The surface we are looking at belongs to a phage head-tail connector protein from Thomasclavelia. The binder covers a stretch of helix where greasy side chains sit among acidic ones, along with the edge of another helix and several nearby loops.

Here is the target: MTQGEMLKLLVPEITDDDISVLLELSKGVILNERYPFGEYPLNDLGETFIEDRYKEIQVQMCVEMYNRRGSEGEVQRNENGISRTYDTADISKALINRIIPKCEIL

And here is our starting point, a helical minibinder of 73 residues: SKSLKELIEEIIDQLIDNYPENKEQFEDMKELYIYVIEDSKEQAIIVAEKFKEKYPDNPFIKSMAENVLKHLQ

Folding the sequences together gives this model.
Amino acid sequence: MTQGEMLKLLVPEITDDDISVLLELSKGVILNERYPFGEYPLNDLGETFIEDRYKEIQVQMCVEMYNRRGSEGEVQRNENGISRTYDTADISKALINRIIPKCEIL
Amino acid sequence: SKSLKELIEEIIDQLIDNYPENKEQFEDMKELYIYVIEDSKEQAIIVAEKFKEKYPDNPFIKSMAENVLKHLQ
Repeated sequence: MTQGEMLKLLVPEITDDDISVLLELSKGVILNERYPFGEYPLNDLGETFIEDRYKEIQVQMCVEMYNRRGSEGEVQRNENGISRTYDTADISKALINRIIPKCEIL
Repeated sequence: SKSLKELIEEIIDQLIDNYPENKEQFEDMKELYIYVIEDSKEQAIIVAEKFKEKYPDNPFIKSMAENVLKHLQ
């Protein structure tokens, strides 16, 4: 079952356009959390990819983003000028924390 | 109720805040994603092809643009 097929089962009203955008948006989030220094590994076709262990997290991230777009928002308010980046209104910290950043040696 | 467009804008702004050196590419990605969700197929194709030319050595952009183009077929 593809990730798009899983999303249609989990969110029956989702469109193919929404699936396409949410999968690419979540891929960008996951890759930048996984590789904070921007050195993305490539498959044999020279393409970036989501490691198998994060593909289910990607689907959950798409479901959270889709469902929270109309929900109550903020788990954390701005304090002392701290930005609301990745605030839990859009993507949960629980999902972000499951992405293990690849450490740079040295 | 937050629209999907507003969600895209917020997530892209968070990516820019986290990775400011990639600001221009994330702003370009935002434009493309908005065309796709607004069903502006012809403009989305034009923009996706332009982004492949603008970032010829960026495999993330290449992969993303080709996936979007495949979807729009």

Every structure and outcome you will meet is a model's prediction, untested by experiment. Each design swaps one or more binder residues in the best version so far, which we call the parent sequence.

## Design 1: V36Y

We begin in the binder's second helix, where Val36 rests against the target's Asp17 and Val21. Predicted binding with V36Y worsens sharply. The model cannot place the variant reliably, perhaps because a tyrosine ring is too bulky for this spot.

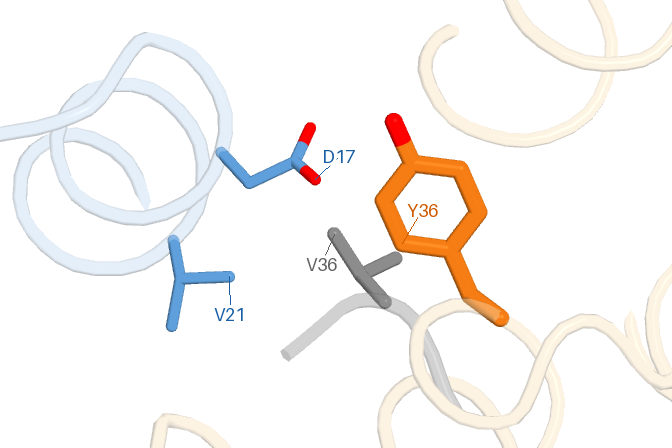
V36Y beside the target's Asp17 and Val21, with the old side chain in gray, the new one in orange and target residues in blue. These views use one predicted model apiece and draw its polar contacts as dashes; the text counts only contacts that most of the models share.

## Design 2: K2H

Near the binder's N terminus, Lys2 touches the target's Arg69 and shares a backbone hydrogen bond with it. The K2H variant is predicted to bind about as well. Histidine leans on the target's Arg68 instead, while the binder's Asn18 and Tyr19 reach the target's Arg84. It looks like an even trade, and the parent sequence stays.

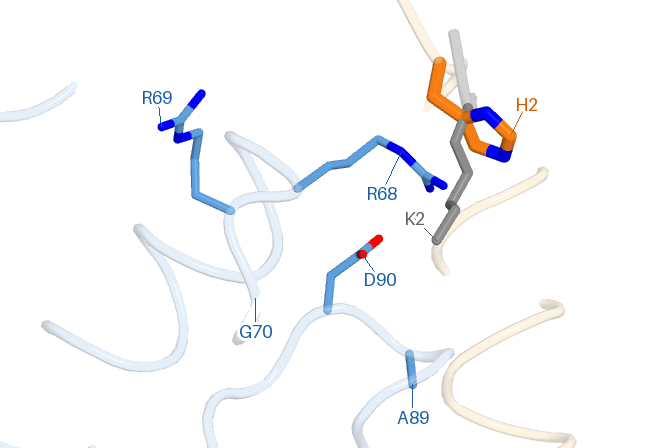
K2H with the target's Arg68, Arg69 and Asp90.

## Design 3: Y33W

Tyr33, in the binder's second helix, lies across the target's Val21, Glu24 and Leu25. Y33W makes predicted binding much weaker. No dependable complex emerges, and a reasonable guess is that tryptophan's double ring outgrows the space.

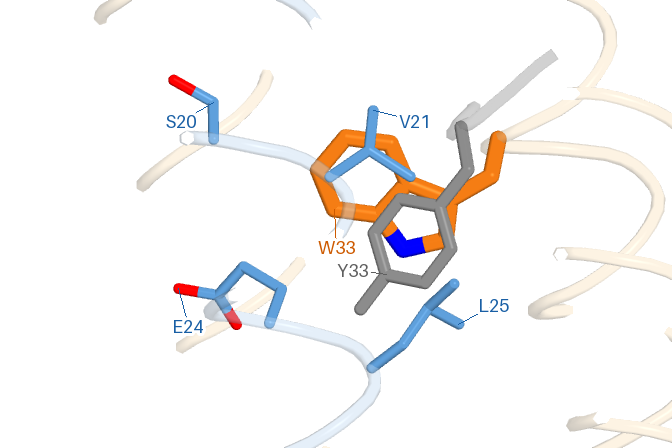
Y33W with the target's Val21, Glu24 and Leu25.

## Design 4: L15K+D17E+E66S

The binder's Leu15 touches the target's Val29, its Asp17 has no regular partner, and its Glu66 sits near the target's like-charged Glu47. The change is L15K+D17E+E66S, and the predicted hold is far looser. The binder's placement becomes uncertain. Putting a charge against Val29 could be costly, but we cannot separate the three swaps.

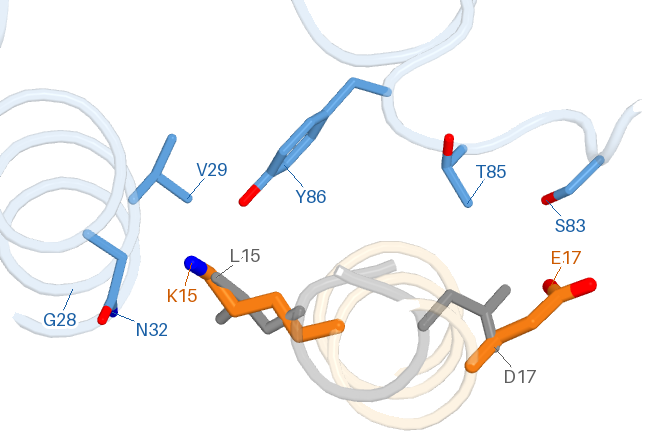
L15K and D17E, laid onto the earlier design's pose, near the target's Val29, Asn32 and Tyr86.

## Design 5: Q14L

Gln14, in the binder's first helix, meets the target's Tyr86. Computationally, the binder carrying Q14L binds less well than the parent sequence. We get no trustworthy arrangement to inspect, though this edge of the site may prefer glutamine's polar amide to a purely greasy tip.

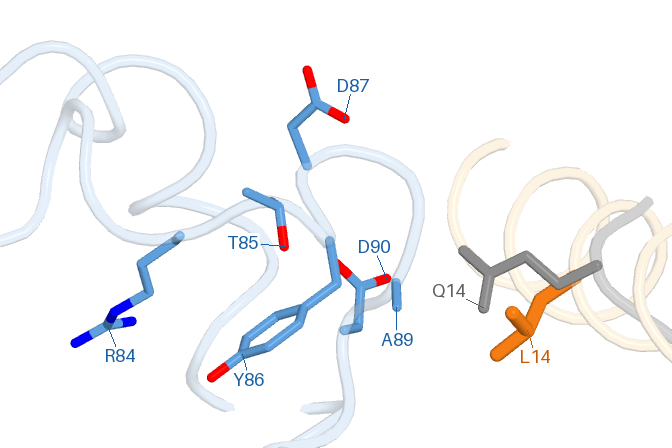
Q14L with the target's Arg84, Tyr86 and Asp90.

## Design 6: P59L

Pro59, early in the binder's fourth helix, nestles against the target's Leu42 and Thr48. The prediction is that P59L renders the binder far less potent. It finds no settled position on the target. Proline is compact and restrains the backbone, and leucine may sacrifice both advantages.

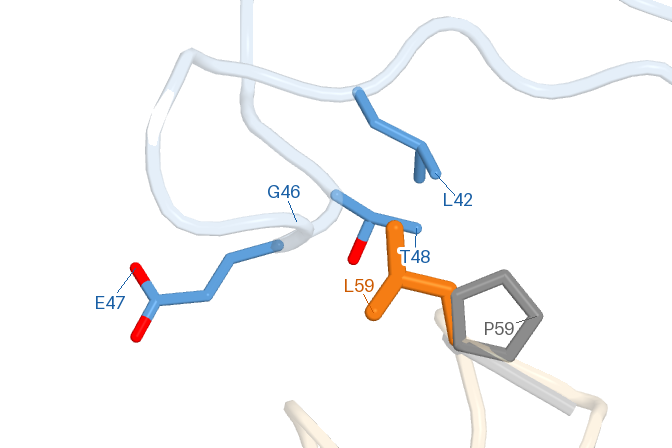
P59L, laid onto the earlier design's pose, beside the target's Leu42 and Thr48.

## Design 7: Q14Y

Back to the binder's Gln14 and its neighbor on the target, Tyr86. Modelled binding with Q14Y worsens.

The new tyrosine touches the target's Ile91 and hydrogen-bonds to its Glu33, as does the binder's Tyr19. Meanwhile, the binder's Ile12 loses the target's Leu25, and its Val36 loses the target's Asp17 and Val21. Gains at the rim seem to cost packing in the center.

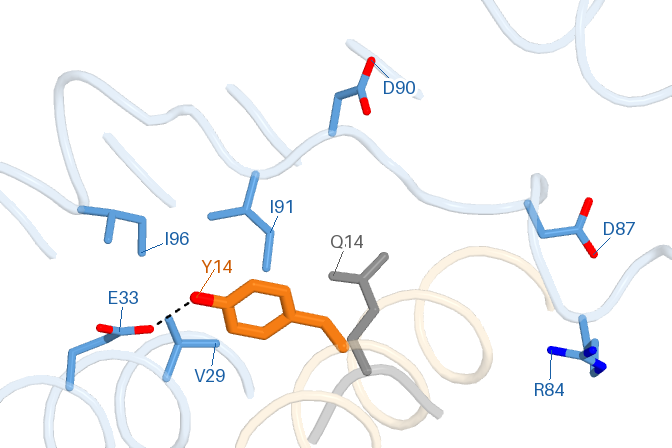
Q14Y with the target's Glu33, Asp90 and Ile91.

## Design 8: E66K

Glu66, in the binder's fourth helix, sits close to the target's Glu47, acid beside acid. The E66K variant is predicted to bind the target better, and it becomes the parent sequence.

Lysine forms a salt bridge with Glu47, so the likely explanation is repulsion turned into attraction. The binder's Phe60 and Ser63 also engage the target's Lys27, with Ser63 releasing the backbone of the target's Thr48.

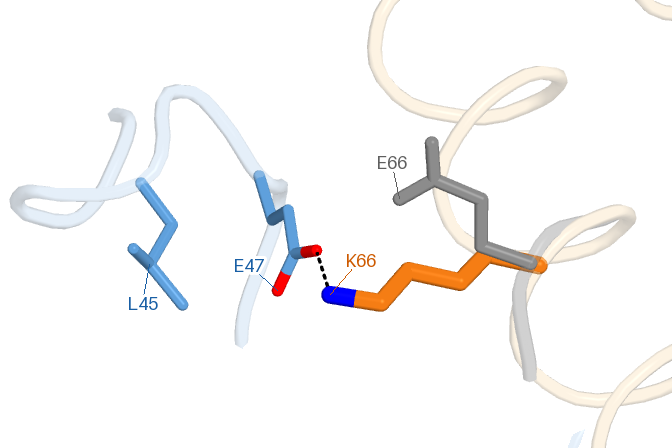
E66K with the target's Leu45 and Glu47.

## Design 9: F60V

On the same binder helix, Phe60 spreads over the target's Lys27, Gly28, Leu31 and Tyr40. F60V makes essentially no difference to predicted binding. Valine retains only Tyr40, but the binder's Ser63 trades the target's Lys27 for Thr48, and its Asn67 settles against the target's Glu24. Those adjustments may compensate for the missing ring. We keep phenylalanine.

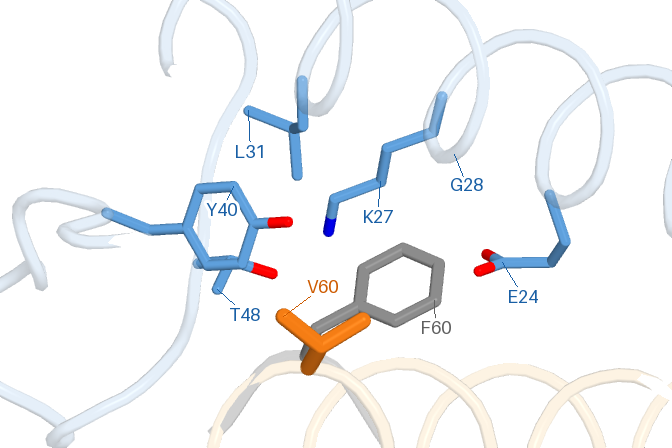
F60V with the target's Lys27, Gly28, Leu31 and Tyr40.

## Design 10: S3E+L7F+S63P

The binder's Ser3 grazes the target's Arg69, Leu7 rests on the target's Met65, and Ser63 touches the target's Glu47 while hydrogen-bonding to its Lys27. With S3E+L7F+S63P, the computed grip is much looser. There is no credible docked structure. Proline within a helix is a natural suspect, since it removes a backbone hydrogen bond, but the other swaps may contribute.

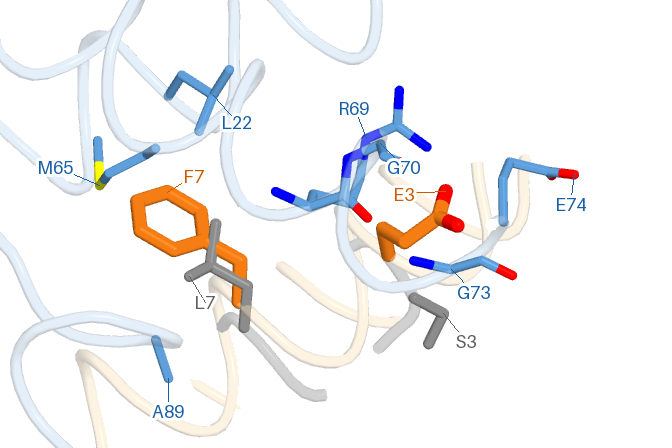
L7F and S3E, laid onto the earlier design's pose, near the target's Met65 and Arg69.

## Design 11: P59L

The binder's Pro59 still contacts the target's Leu42 and Thr48, now with Lys66 further along its helix. In the computation, the binder carrying P59L compares very unfavorably with the parent sequence. Again it cannot be placed with confidence, which suggests a local problem that the charge reversal does not offset.

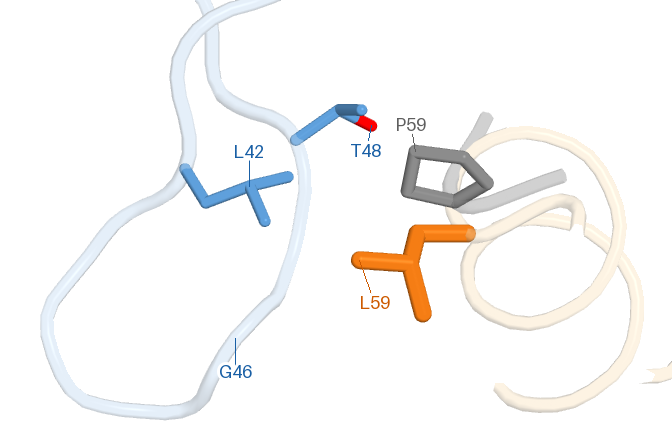
P59L with the target's Leu42, Gly46 and Thr48.

## Design 12: V36I

We return to the binder's Val36, against the target's Asp17 and Val21. V36I is expected to render the binder more potent, and we carry it forward. Isoleucine has the same partners, so the contacts alone do not explain the gain. Its extra carbon plausibly fills a small gap that could not take tyrosine.

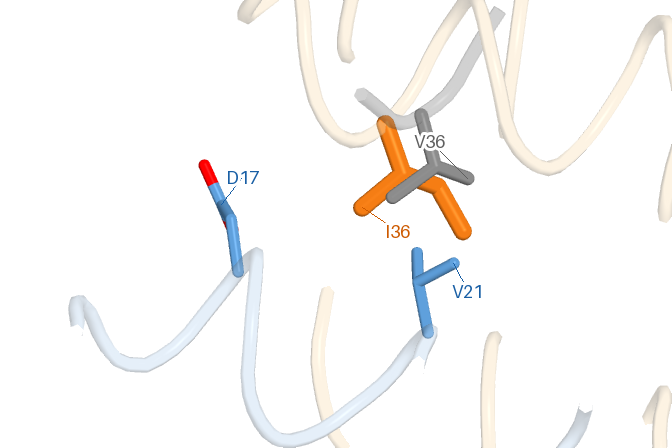
V36I with the target's Asp17 and Val21.

## Design 13: S1V+L15K+Y19D

Here the binder's Ser1 brushes the target's Arg69, and Leu15 just reaches the target's Asn32. The binder's Tyr19 lies against that asparagine and hydrogen-bonds to its backbone. Predicted binding with S1V+L15K+Y19D worsens greatly.

The model offers no reliable complex. Both designs containing L15K fare badly, but neither isolates it, and aspartate may well be too short to do Tyr19's job.

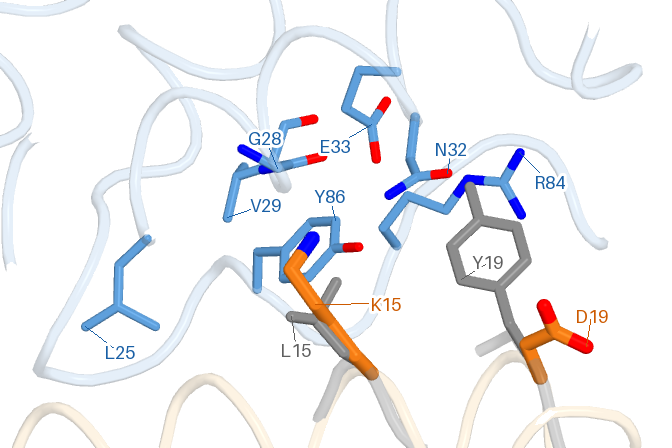
L15K and Y19D, laid onto the earlier design's pose, near the target's Val29, Asn32 and Glu33.

## Design 14: E10P+F60H+N67H

The binder's Glu10 is near the target's like-charged Asp90, Phe60 covers the target's Gly28, Leu31 and Tyr40, and Asn67 hydrogen-bonds to the target's Glu24. The E10P+F60H+N67H variant is predicted to bind far worse.

Pro10 touches the target's Ala89, His60 meets its Lys27 and Leu31, and His67 preserves the bond to Glu24. The binder's Lys2, however, loses the target's Arg69 and Asp90. Proline may distort the first helix, though either histidine could share the blame.

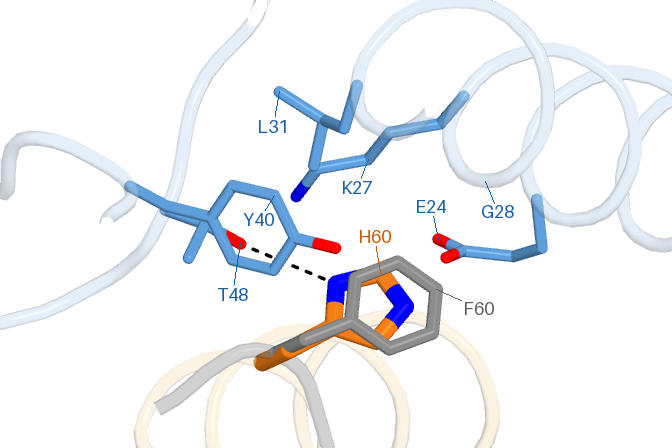
F60H with the target's Lys27, Gly28, Leu31 and Tyr40.

## Design 15: N18W+I37F+H71N

The binder's Asn18 has no lasting target contact, and Ile37 touches the target's Val21. Its His71 lies against the target's Asp16, Asp17 and Ser20, hydrogen-bonding to Asp17. N18W+I37F+H71N makes computed binding much weaker. No convincing arrangement survives. Crowding at Val21 and loss of the histidine's contacts are both possible causes, and we cannot rule out the tryptophan.

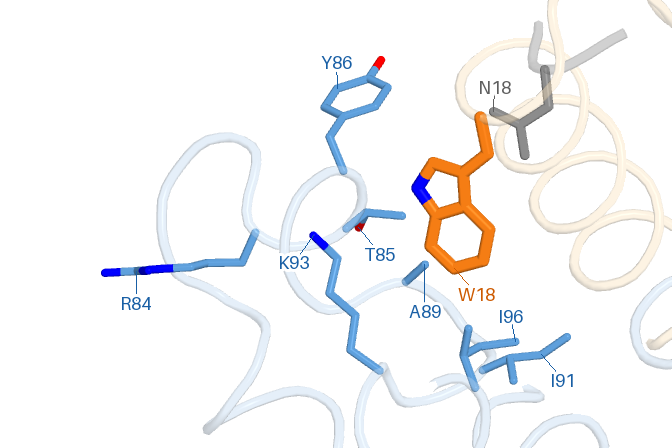
N18W with the target's Arg84, Tyr86 and Ile91.

## Design 16: Y33F

Once more we take the binder's Tyr33, lying over the target's Val21, Glu24 and Leu25. The change is Y33F, and the predicted hold is tighter, giving us a new parent sequence.

Phenylalanine keeps the same neighbors, and the binder's Pro59 regains contact with the target's Thr48. Tyrosine's hydroxyl showed no hydrogen bond to the target, so removing it may spare the cost of burying a polar group. With tryptophan in mind, a plain single ring seems the best fit.

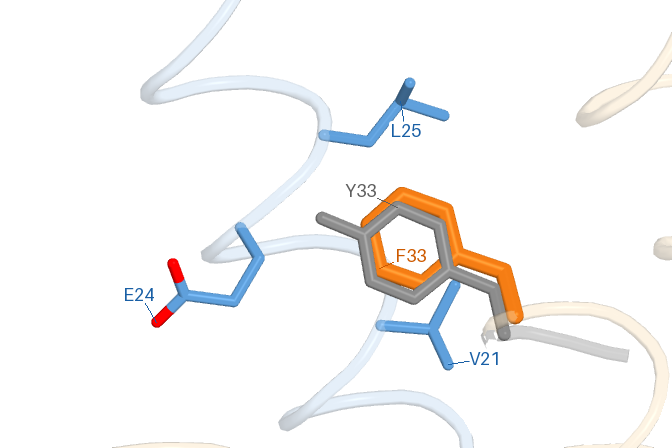
Y33F with the target's Val21, Glu24 and Leu25.

## Design 17: L7K+F51M+S63D

The binder's Leu7 touches the target's Met65 and Asp90, while Phe51, in the third helix, makes no consistent target contact. The binder's Ser63 now hydrogen-bonds to the target's Thr48. Computationally, the binder carrying L7K+F51M+S63D binds more favorably than the parent sequence, and all three swaps go forward.

Lys7 hydrogen-bonds to the target's backbone at Met65, Tyr66, Asn67 and Arg68, and touches Asp90. A target helix ends here, and exposed carbonyl oxygens at such ends suit a positive charge. Asp63 keeps the Thr48 bonds and touches the target's Glu47, while Met51 still has no steady partner. Elsewhere, the binder's Leu4 and Ile8 pick up the target's Tyr66 and Leu25, respectively, and its Lys2 releases the target's Arg69. Lys7 is an appealing explanation, but it is never tested alone.

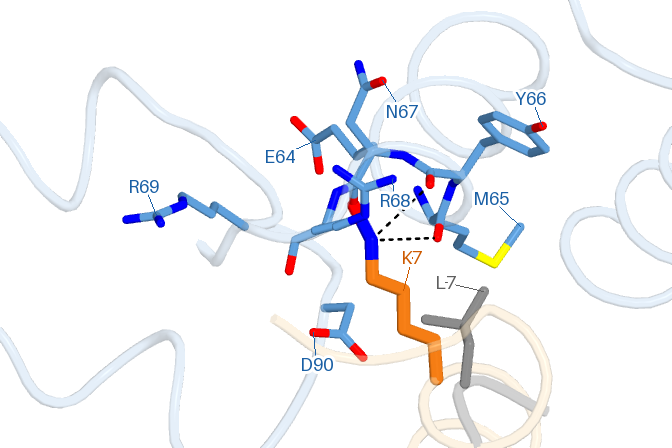
L7K with the target's Met65, Tyr66, Asn67, Arg68 and Asp90.

## Design 18: I11R

Ile11, in the binder's first helix, sits among the target's Leu25, Met65 and Ile91. I11R is predicted to leave the binder about equally potent, so isoleucine stays.

Arginine's long stem touches the target's Leu25, Val29 and Ile91, and its tip forms a salt bridge with Asp90. The binder's Lys66 also recovers its bridge to the target's Glu47. These attractions may just repay the cost of bringing charge into a greasy patch.

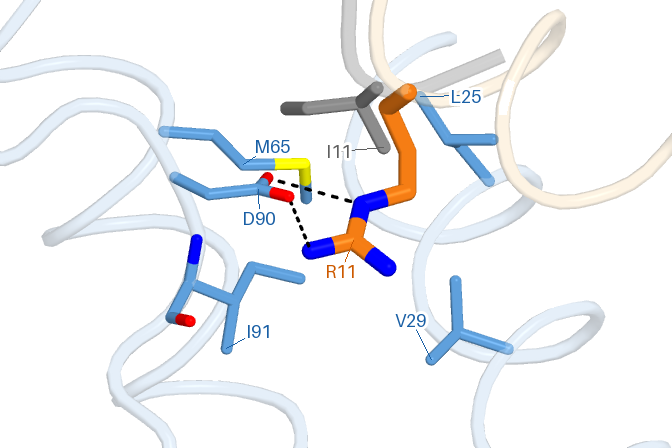
I11R with the target's Leu25, Val29, Met65, Asp90 and Ile91.

## Design 19: I36R

The binder's Ile36 rests against the target's Asp17 and Val21. Predicted binding with I36R worsens drastically.

Arginine still touches Val21 and hydrogen-bonds to the target's Ser20, but forms no salt bridge with Asp17. The binder's Ile8 loses the target's Val21, and its Lys7 loses the target's Asp90. Like tyrosine, arginine is probably too large and polar here.

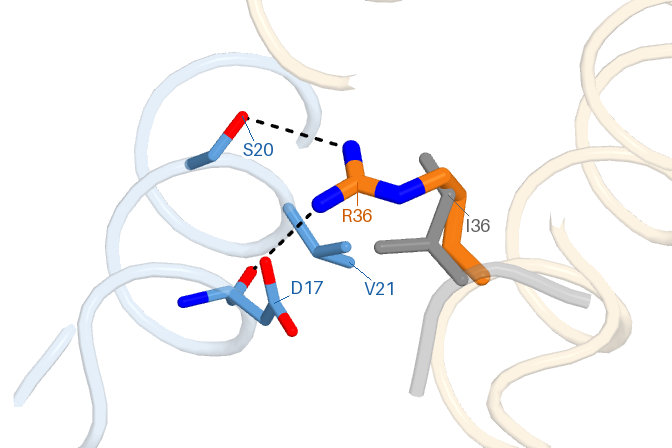
I36R with the target's Asp17, Ser20 and Val21.

## What the target wants

The best sequence overall is design 17, which carries L7K+Y33F+I36 in place of the original Leu7, Tyr33 and Val36, together with F51M+S63D+E66K. It is predicted to bind far better than the start, with a confidently modelled interface.

Here is its sequence: SKSLKEKIEEIIDQLIDNYPENKEQFEDMKELFIYIIEDSKEQAIIVAEKMKEKYPDNPFIKDMAKNVLKHLQ

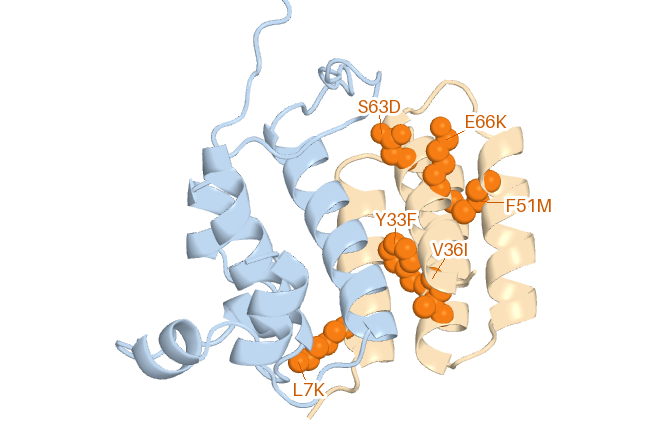
The final complex, with the target in pale blue, the binder in pale orange and side chains that differ from the start as orange spheres.

The predictions favor a closely fitted hydrophobic center over the target's Val21 and Leu25, supplied by the binder's Ile8, Ile11, Ile12, Phe33, Ile36 and Ile37. Position 33 does best with a plain aromatic ring, and position 36 with a modest branched side chain. Alongside, the binder's Pro59 suits the target's Leu42 and Thr48, while position 60 accepts phenylalanine or valine.

Around that center, the predictions favor complementary polar groups. Lysine beats glutamate at binder position 66, near the target's Glu47, although that salt bridge comes and goes and is absent from the final model. The best design also puts Lys7 at the end of a target helix, with the binder's Tyr19, Asp63, Asn67 and His71 hydrogen-bonding to the target's Asn32, Thr48, Glu24 and Asp17, respectively. Those positions change only in combination, so their individual worth is uncertain.

Finally, the predictions argue against tryptophan at binder position 33, tyrosine or arginine at 36, leucine at 59, and leucine or tyrosine in place of Gln14. More tentatively, they discourage charge at 15 and new prolines within the helices.